Client: Which surface does this minibinder cover on its target, a bacterial PIN domain-containing protein?

Target: MFKGPERILVDSSFFFALFDPEDDCHNKALKEQDKLDKFPIIVPWPILYETINSKFVKSPATIKGFENIIRQPNTKLLDDSEYRNEAYQETLALAKRGYKRGYGAISLVDSVLHAILKDVNVPISAMLTFDYRDFVPICASRNIEVLSLDSSF

Starting binder: MEEEIEKELEEIAREMREEFKDSDNEEIREIYDAVIDYARDADDPDEALILLRNFLKIIKKLQQ

Predicted structure:
Amino acid sequence: MFKGPERILVDSSFFFALFDPEDDCHNKALKEQDKLDKFPIIVPWPILYETINSKFVKSPATIKGFENIIRQPNTKLLDDSEYRNEAYQETLALAKRGYKRGYGAISLVDSVLHAILKDVNVPISAMLTFDYRDFVPICASRNIEVLSLDSSF
Amino acid sequence: MEEEIEKELEEIAREMREEFKDSDNEEIREIYDAVIDYARDADDPDEALILLRNFLKIIKKLQQ
């Protein structure tokens, strides 16, 4: 059980799984969904842009459910403007190196999330994501728990 | 790299190989590969040690 002042970062893969019954991770997301109500959560603006895509807006029930989460008093929409330069440079650097390793090129949105996860002024203790390859390394290095990982195995 | 840190890194890596060699879970192997690559890119040996220690705990929990 988490105690305040714990803050949970939530990414698009978690929201996609939560709202799509055909998503391979749907049942895993349902197991963790109560944490969206019980704890302070952080949703950076790039996650809004990524989550509210053309498919998402075609379902009134999905949009309503997502809006309810965003409007909760425990949800913080985090301004990403201070992270954009660092994230852009990281994404381009990794892409130019052409890495084909287990941890390789990452999207600009993921780079923004990495910058947020490194920021000591934004105390994050846990993350809800299903993009384990992209986030387990940075979270483990920062002592941030990937909550959805435990429920997946 | 300090000799004590390098020794601990080697010990953790050995233990991770033991936990991993019996796993047939492809998702765990993908996560393992990502962790190793991330540790290789770390500028600070202390950061790599924290990562590997925490990941070893994760693997042990997942295998239970």
């Amino acid at each position: 059980m988490f105690k305040g002042p714990e803050r949970i970062l939530v990414d698009s893969s978690f929201f996609f799984a939560l709202f799509d019954p055909e998503d391979d991770c749907h049942n895993k997301a349902l197991k963790e969904q109560d944490k969206l109500d019980k704890f302070p959560i952080i949703v950076p603006w790039p996650i809004l842009y990524e989550t509210i895509n053309s498919k998402f807006v075609k379902s009134p029930a999905t949009i309503k459910g997502f809006e309810n989460i965003i409007r909760q008093p425990n949800t913080k929409l985090l301004d990403d403007s201070e992270y954009r330069n660092e994230a852009y440079q990281e994404t381009l650097a990794l892409a130019k190196r052409g890495y084909k390793r287990g941890y390789g090129a990452i999207s600009l949105v993921d780079s923004v999330l990495h910058a947020i996860l490194k920021d000591v002024n934004v105390p994050i203790s846990a993350m809800l994501t299903f993009d384990y390859r992209d986030f387990v390394p940075i979270c483990a290095s920062r002592n941030i728990e990937v909550l959805s990982l435990d429920s997946s195995f | 790299m300090e000799e004590e840190i390098e020794k601990e890194l080697e010990e953790i890596a050995r233990e991770m190989r033991e936990e991993f060699k019996d796993s047939d879970n492809e998702e765990i192997r993908e996560i393992y590969d990502a962790v190793i690559d991330y540790a290789r890119d770390a500028d600070d040996p202390d950061e790599a040690l924290i990562l590997l220690r925490n990941f070893l705990k994760i693997i042990k929990k997942l295998q239970q």

Consultant: Its second and third helices cover the target's loop around Tyr103, a mostly helical stretch from Tyr132 to Asn143, and the chain end near Phe153. Residues numbered above 64 here are always the target's, and the rest are the binder's. Every structure, gain, loss and neutral effect described is a computational estimate, with nothing measured.

Client: What does I50L do, given that binder Ile50 rests against target Ser141?

Consultant: That candidate ranks lower than the starting design, our baseline. Leucine only grazes Ala140, Ser141 and Asn143, so moving the side chain's branch point probably loosens the fit.

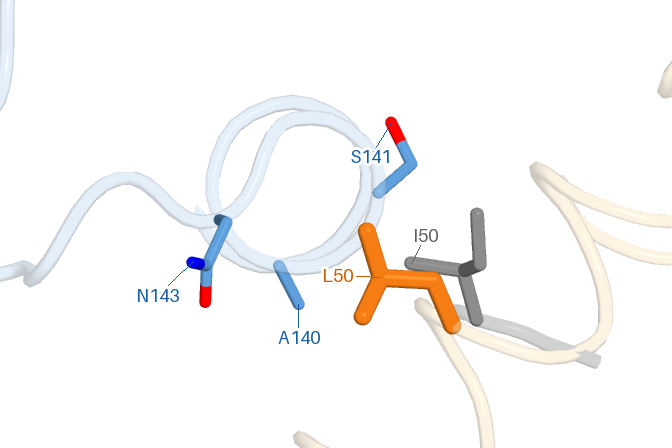
I50L near target Ala140, Ser141 and Asn143, with the old side chain gray, the new one orange and target residues blue. In every panel, a dashed line is a polar contact in that particular model; the text follows the consensus of the predictions, so the two can differ.

Client: Binder Glu27 lies against Tyr132 and Phe153. How does E27K fare?

Consultant: It ranks about level, and the baseline stays. Lysine retains the Phe153 contact, suggesting that the side chain's carbon stem matters more here than its charge.

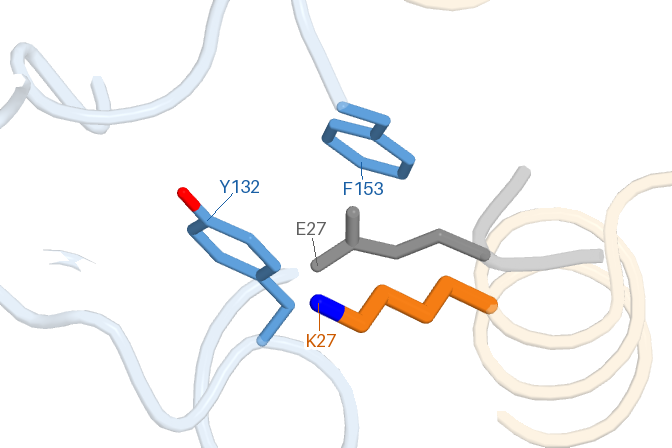
E27K beside target Tyr132 and Phe153.

Client: And A34G, where the binder's alanine nestles against Tyr103 and Arg133?

Consultant: A large predicted loss, with no reliable placement on the target. Glycine removes the contacting methyl group and makes a helix more flexible, and either could be responsible.

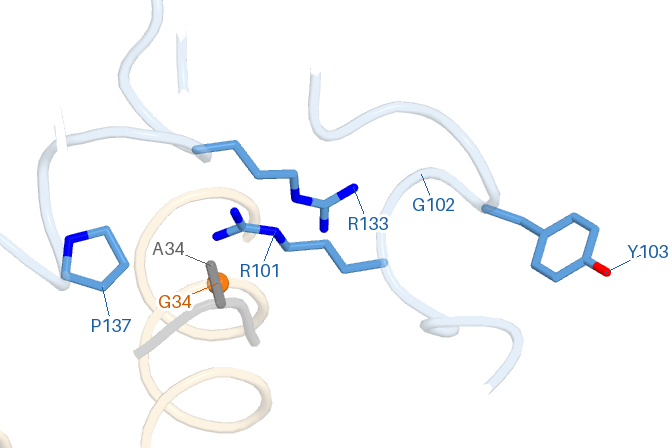
A34G with target Tyr103, Arg133 and Pro137.

Client: Glu47, in the binder's third helix, just brushes Ser141. What about E47R?

Consultant: The ranking is essentially unchanged, so glutamate stays. The new arginine sits near target Arg142, but the like charges carry no evident cost, perhaps because both side chains can move.

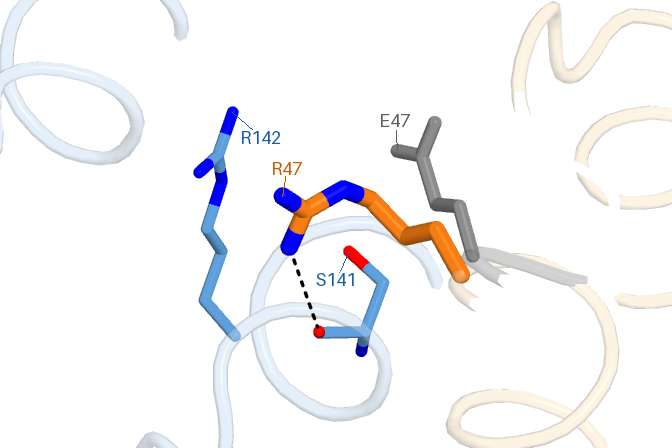
E47R near target Ser141 and Arg142.

Client: V35L lengthens the binder valine that touches Pro137. How does it rank?

Consultant: Far lower, and the bound arrangement becomes uncertain. Leucine is also hydrophobic, so the likely problem is fitting its extra length against the rigid proline ring.

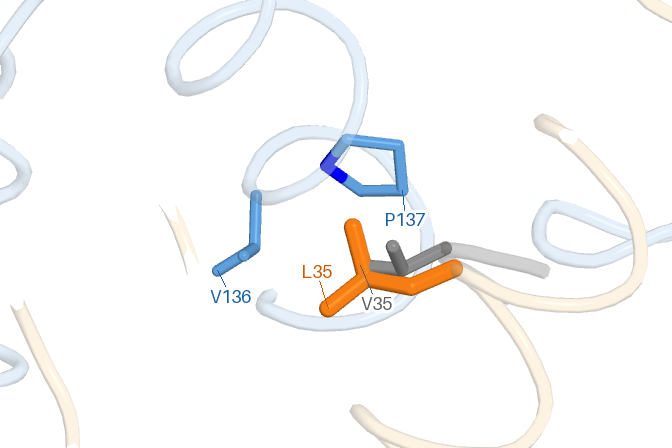
V35L beside target Val136 and Pro137.

Client: Binder Asn54 lies against Ala140 and hydrogen-bonds to its backbone and to Asn143. What happens with N54A?

Consultant: It comes out far behind in the prediction, without a dependable docking position. Alanine's side chain cannot make those hydrogen bonds, which plausibly hold the third helix in register.

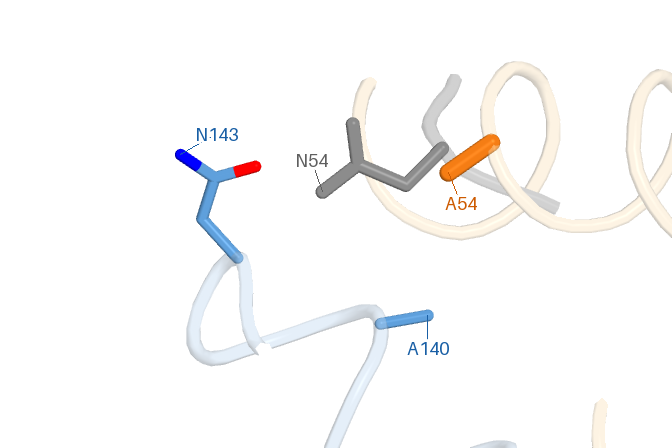
N54A with target Ala140 and Asn143.

Client: What if A34E replaces the alanine facing Tyr103 and Arg133?

Consultant: The predicted loss is large, and no convincing complex emerges. Glutamate could in principle pair with Arg133, but there seems to be too little room for it.

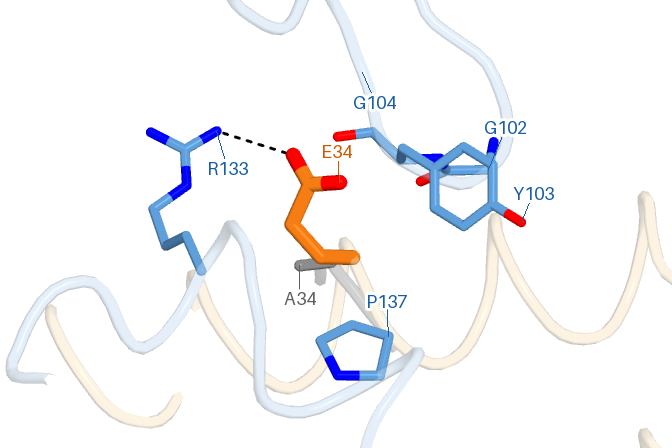
A34E among target Gly102, Tyr103, Arg133 and Pro137.

Client: Binder Asp41 makes only glancing contact with Arg97 and Tyr99. How does D41L do?

Consultant: This candidate ranks higher and becomes the baseline. Leucine settles against Arg97 and Tyr103, where the arginine's carbon stem and the aromatic ring probably offer a useful nonpolar surface.

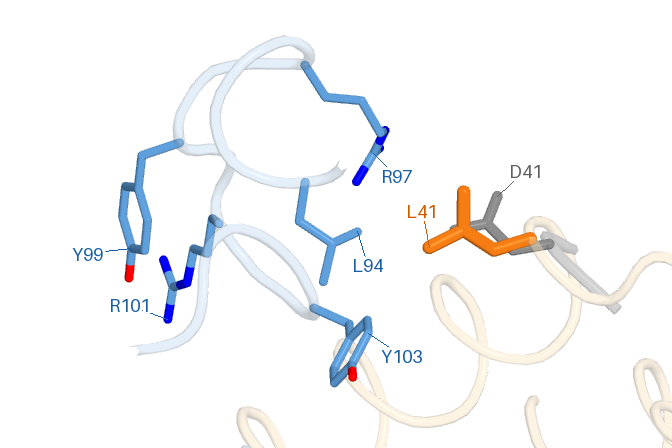
D41L near target Arg97, Tyr99 and Tyr103.

Client: A34Y puts a ring where the binder's methyl group meets Tyr103 and Arg133. What follows?

Consultant: It ranks far lower, with no trustworthy bound structure. Taken with glycine and glutamate, tyrosine suggests a tight site that needs a small side chain with good helix-forming ability.

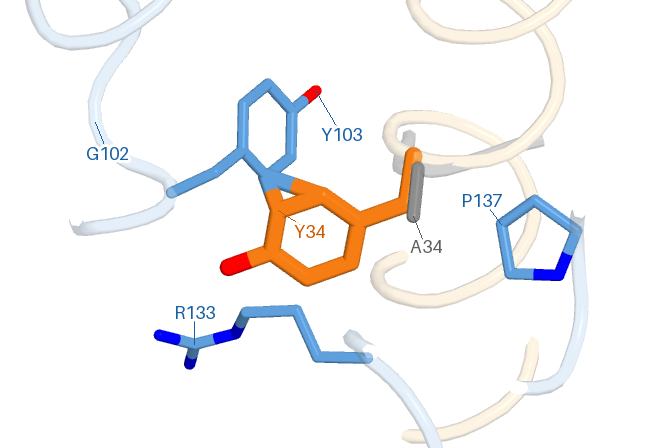
A34Y beside target Tyr103, Arg133 and Pro137.

Client: Binder Lys61 forms a salt bridge with Asp150. What does K61H change?

Consultant: The prediction is about even, so lysine is kept. Histidine hydrogen-bonds to Asp150, apparently an adequate replacement. Elsewhere, Leu62 gains contact with Leu149 while Leu41 loses Arg97.

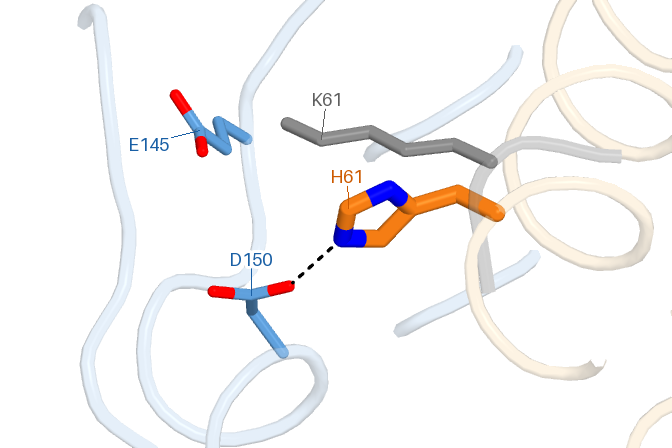
K61H with target Glu145 and Asp150.

Client: And F55M, at the binder phenylalanine resting on Val136?

Consultant: That substitution brings a large predicted loss and leaves the binder's position unresolved. Flexible methionine may lack the ring's ability to brace the interface or the binder's own helices.

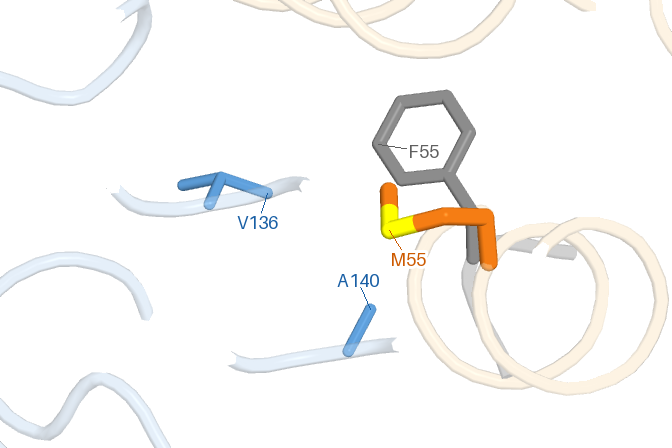
F55M near target Val136 and Ala140.

Client: Binder Arg53 has no consistent contact with the target. How does R53K compare?

Consultant: It comes out behind in the prediction. Lysine finds no steady partner either. Leu62 picks up Leu149, but Asn54 loses its hydrogen bond to Asn143, so the cost may be indirect.

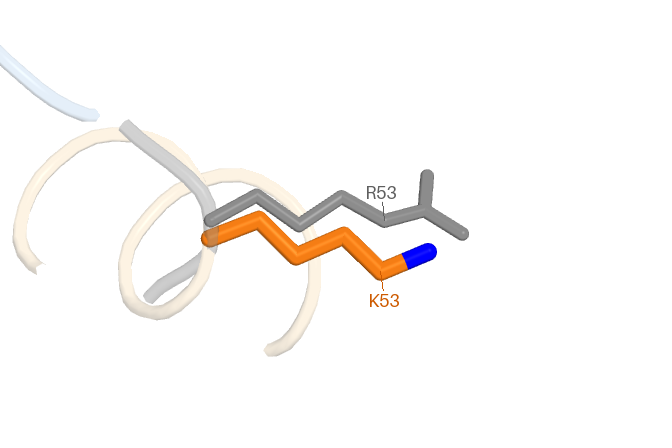
R53K, with no target residue close enough to draw.

Client: Binder Asp37 touches Tyr103 and hydrogen-bonds to its backbone. What about D37P?

Consultant: The candidate ranks far lower and cannot be placed with confidence. Proline removes the hydrogen-bonding side chain and probably distorts the second helix as well.

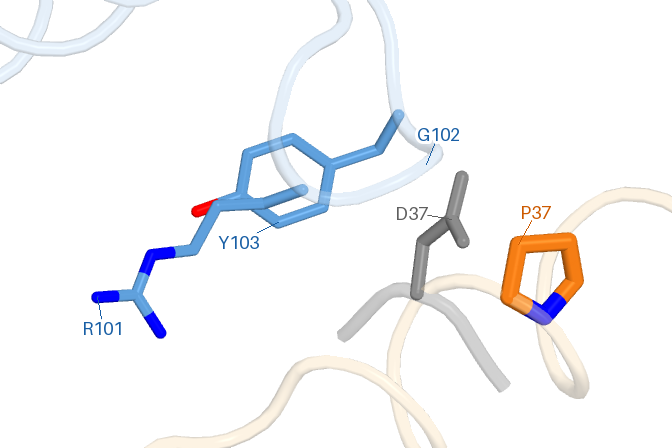
D37P beside target Arg101, Gly102 and Tyr103.

Client: N54L exchanges the asparagine bonded to Ala140 and Asn143 for a residue of similar size. The result?

Consultant: A large predicted loss, with the docking left in doubt. Since neither alanine nor leucine can stand in, the polar amide seems to be what counts.

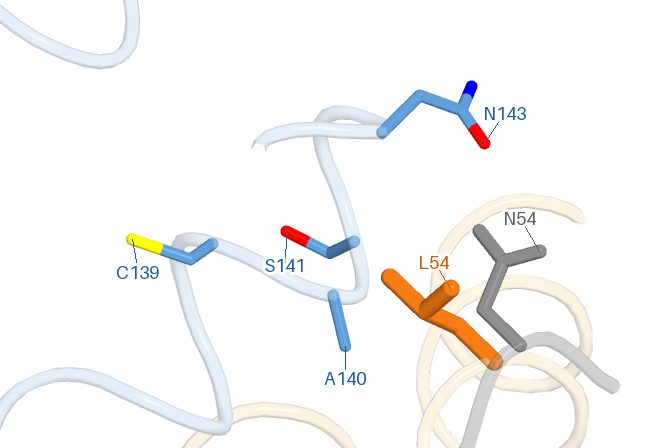
N54L laid onto the earlier design's pose, near target Ala140, Ser141 and Asn143.

Client: Binder Leu62 leans on Phe153. Where does L62R land?

Consultant: It ranks lower. Arginine touches Leu149 and hydrogen-bonds to the backbones of Leu149 and Asp150, while Phe55 and Ile58 reach Ala140 and Ile59 reaches Phe153. These additions may not repay losing leucine's nonpolar contact and the bond from Asn54 to Asn143, which also disappears.

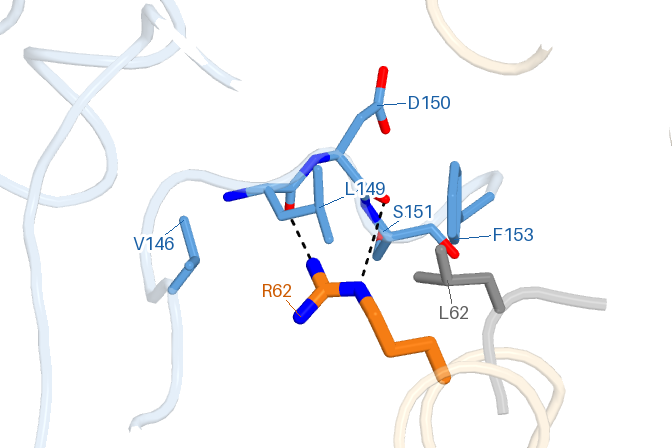
L62R with target Leu149, Asp150 and Phe153.

Client: Binder Tyr38 spans Tyr103, Pro137 and Ile138. What does Y38R give?

Consultant: A predicted loss. Arginine keeps Pro137 and Ile138 but lets go of Tyr103, which also loses its Ala34 contact and its backbone bond to Asp37. Asn54 parts from Asn143, though Leu62 gains Leu149. The binder's ring probably helps seat the target's loop.

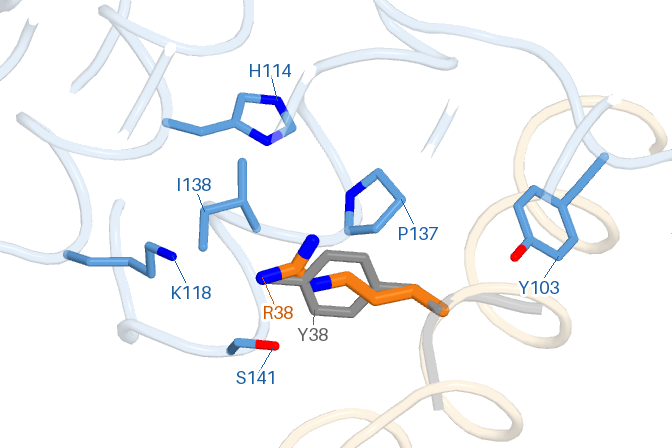
Y38R among target Tyr103, Pro137 and Ile138.

Client: Asn25, in a binder loop, skims Phe153. How does N25H fare?

Consultant: It comes out far ahead in the prediction and joins D41L in the baseline. Histidine itself has no steady target contact. Salt bridges appear from Asp33 to Arg101 and from Asp37 to Arg97, while Leu41 loses Arg97 and Phe55 loses Val136. The loop may shift how the second helix sits, but local contacts don't explain the gain.

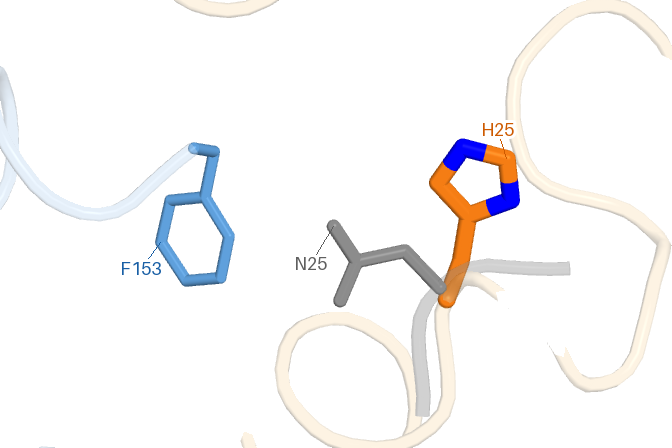
N25H near target Phe153.

Client: Binder Glu30 scarcely reaches Arg101. What is the effect of E30A?

Consultant: It ranks far lower. Alanine only brushes Arg133, although His25, Leu41 and Leu62 gain contacts with Phe153, Arg97 and Leu149, respectively. Those changes don't account for the drop; losing a negative charge near the target's arginines might.

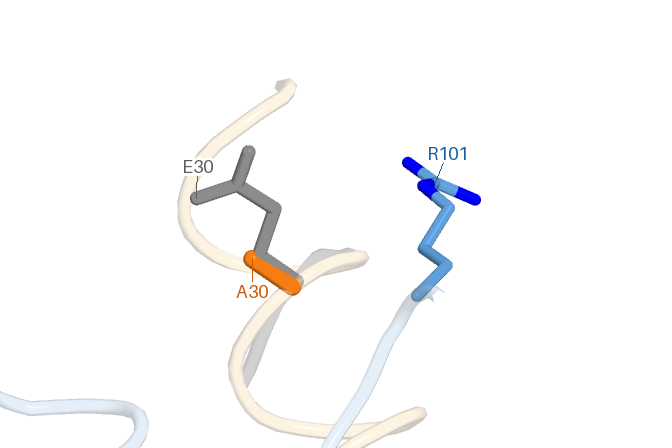
E30A beside target Arg101.

Client: And R40E, reversing the charge of a binder arginine with no lasting target contact?

Consultant: The prediction puts it far behind. Glutamate has no steady contact either. Asp37 loses its Arg97 salt bridge and bonds to the Gly102 backbone, while Leu41 meets Arg97 and Tyr103. The added acid may disturb neighboring Asp37 or the binder's own charge balance.

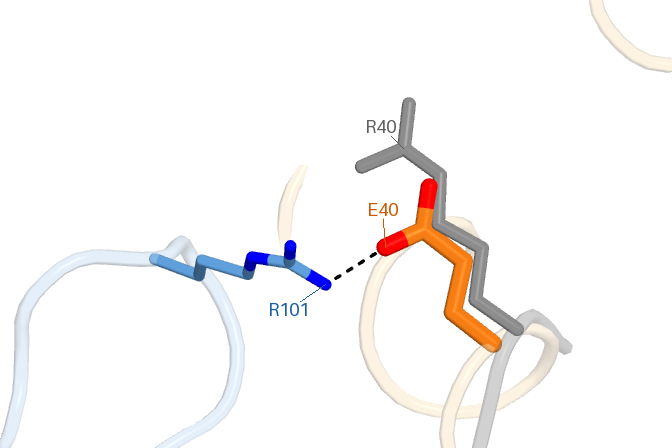
R40E near target Arg101.

Client: Which design is best overall?

Consultant: The one carrying D41L and N25H, which ranks far higher than the start and has a confidently predicted interface.

Final binder: MEEEIEKELEEIAREMREEFKDSDHEEIREIYDAVIDYARLADDPDEALILLRNFLKIIKKLQQ

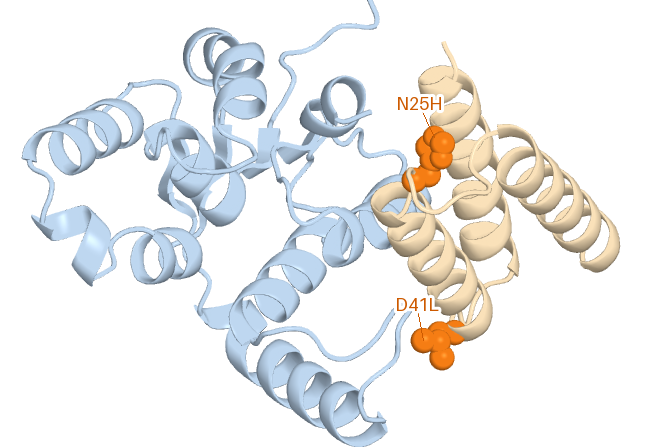
The final complex, with the target pale blue, the binder pale orange, and the side chains changed by N25H and D41L as orange spheres.

Client: So what does this target want from a binder?

Consultant: The predictions favor a closely fitted center: small Ala34 against Tyr103 and Arg133, compact Val35 on Pro137, and aromatic Tyr38 linking Tyr103 with Pro137 and Ile138. On the third helix, they favor the Asn54 amide for Ala140 and Asn143, isoleucine at 50, phenylalanine at 55, and nonpolar Leu62 beside Phe153. Ile31 and Leu51 add hydrophobic contacts, though no substitution tests them.

Facing the target's arginines, the best design offers acidic Glu30, Asp33 and Asp37, yet leucine ranks above aspartate at 41. His25, Arg40 and Arg53 are preferred despite lacking steady target contacts, while positions 27, 47 and 61 tolerate the substitutions tried. The predictions argue against extra bulk at 34 or 35, glycine at 34, proline at 37, a nonpolar residue at 54, and arginine at 38 or 62.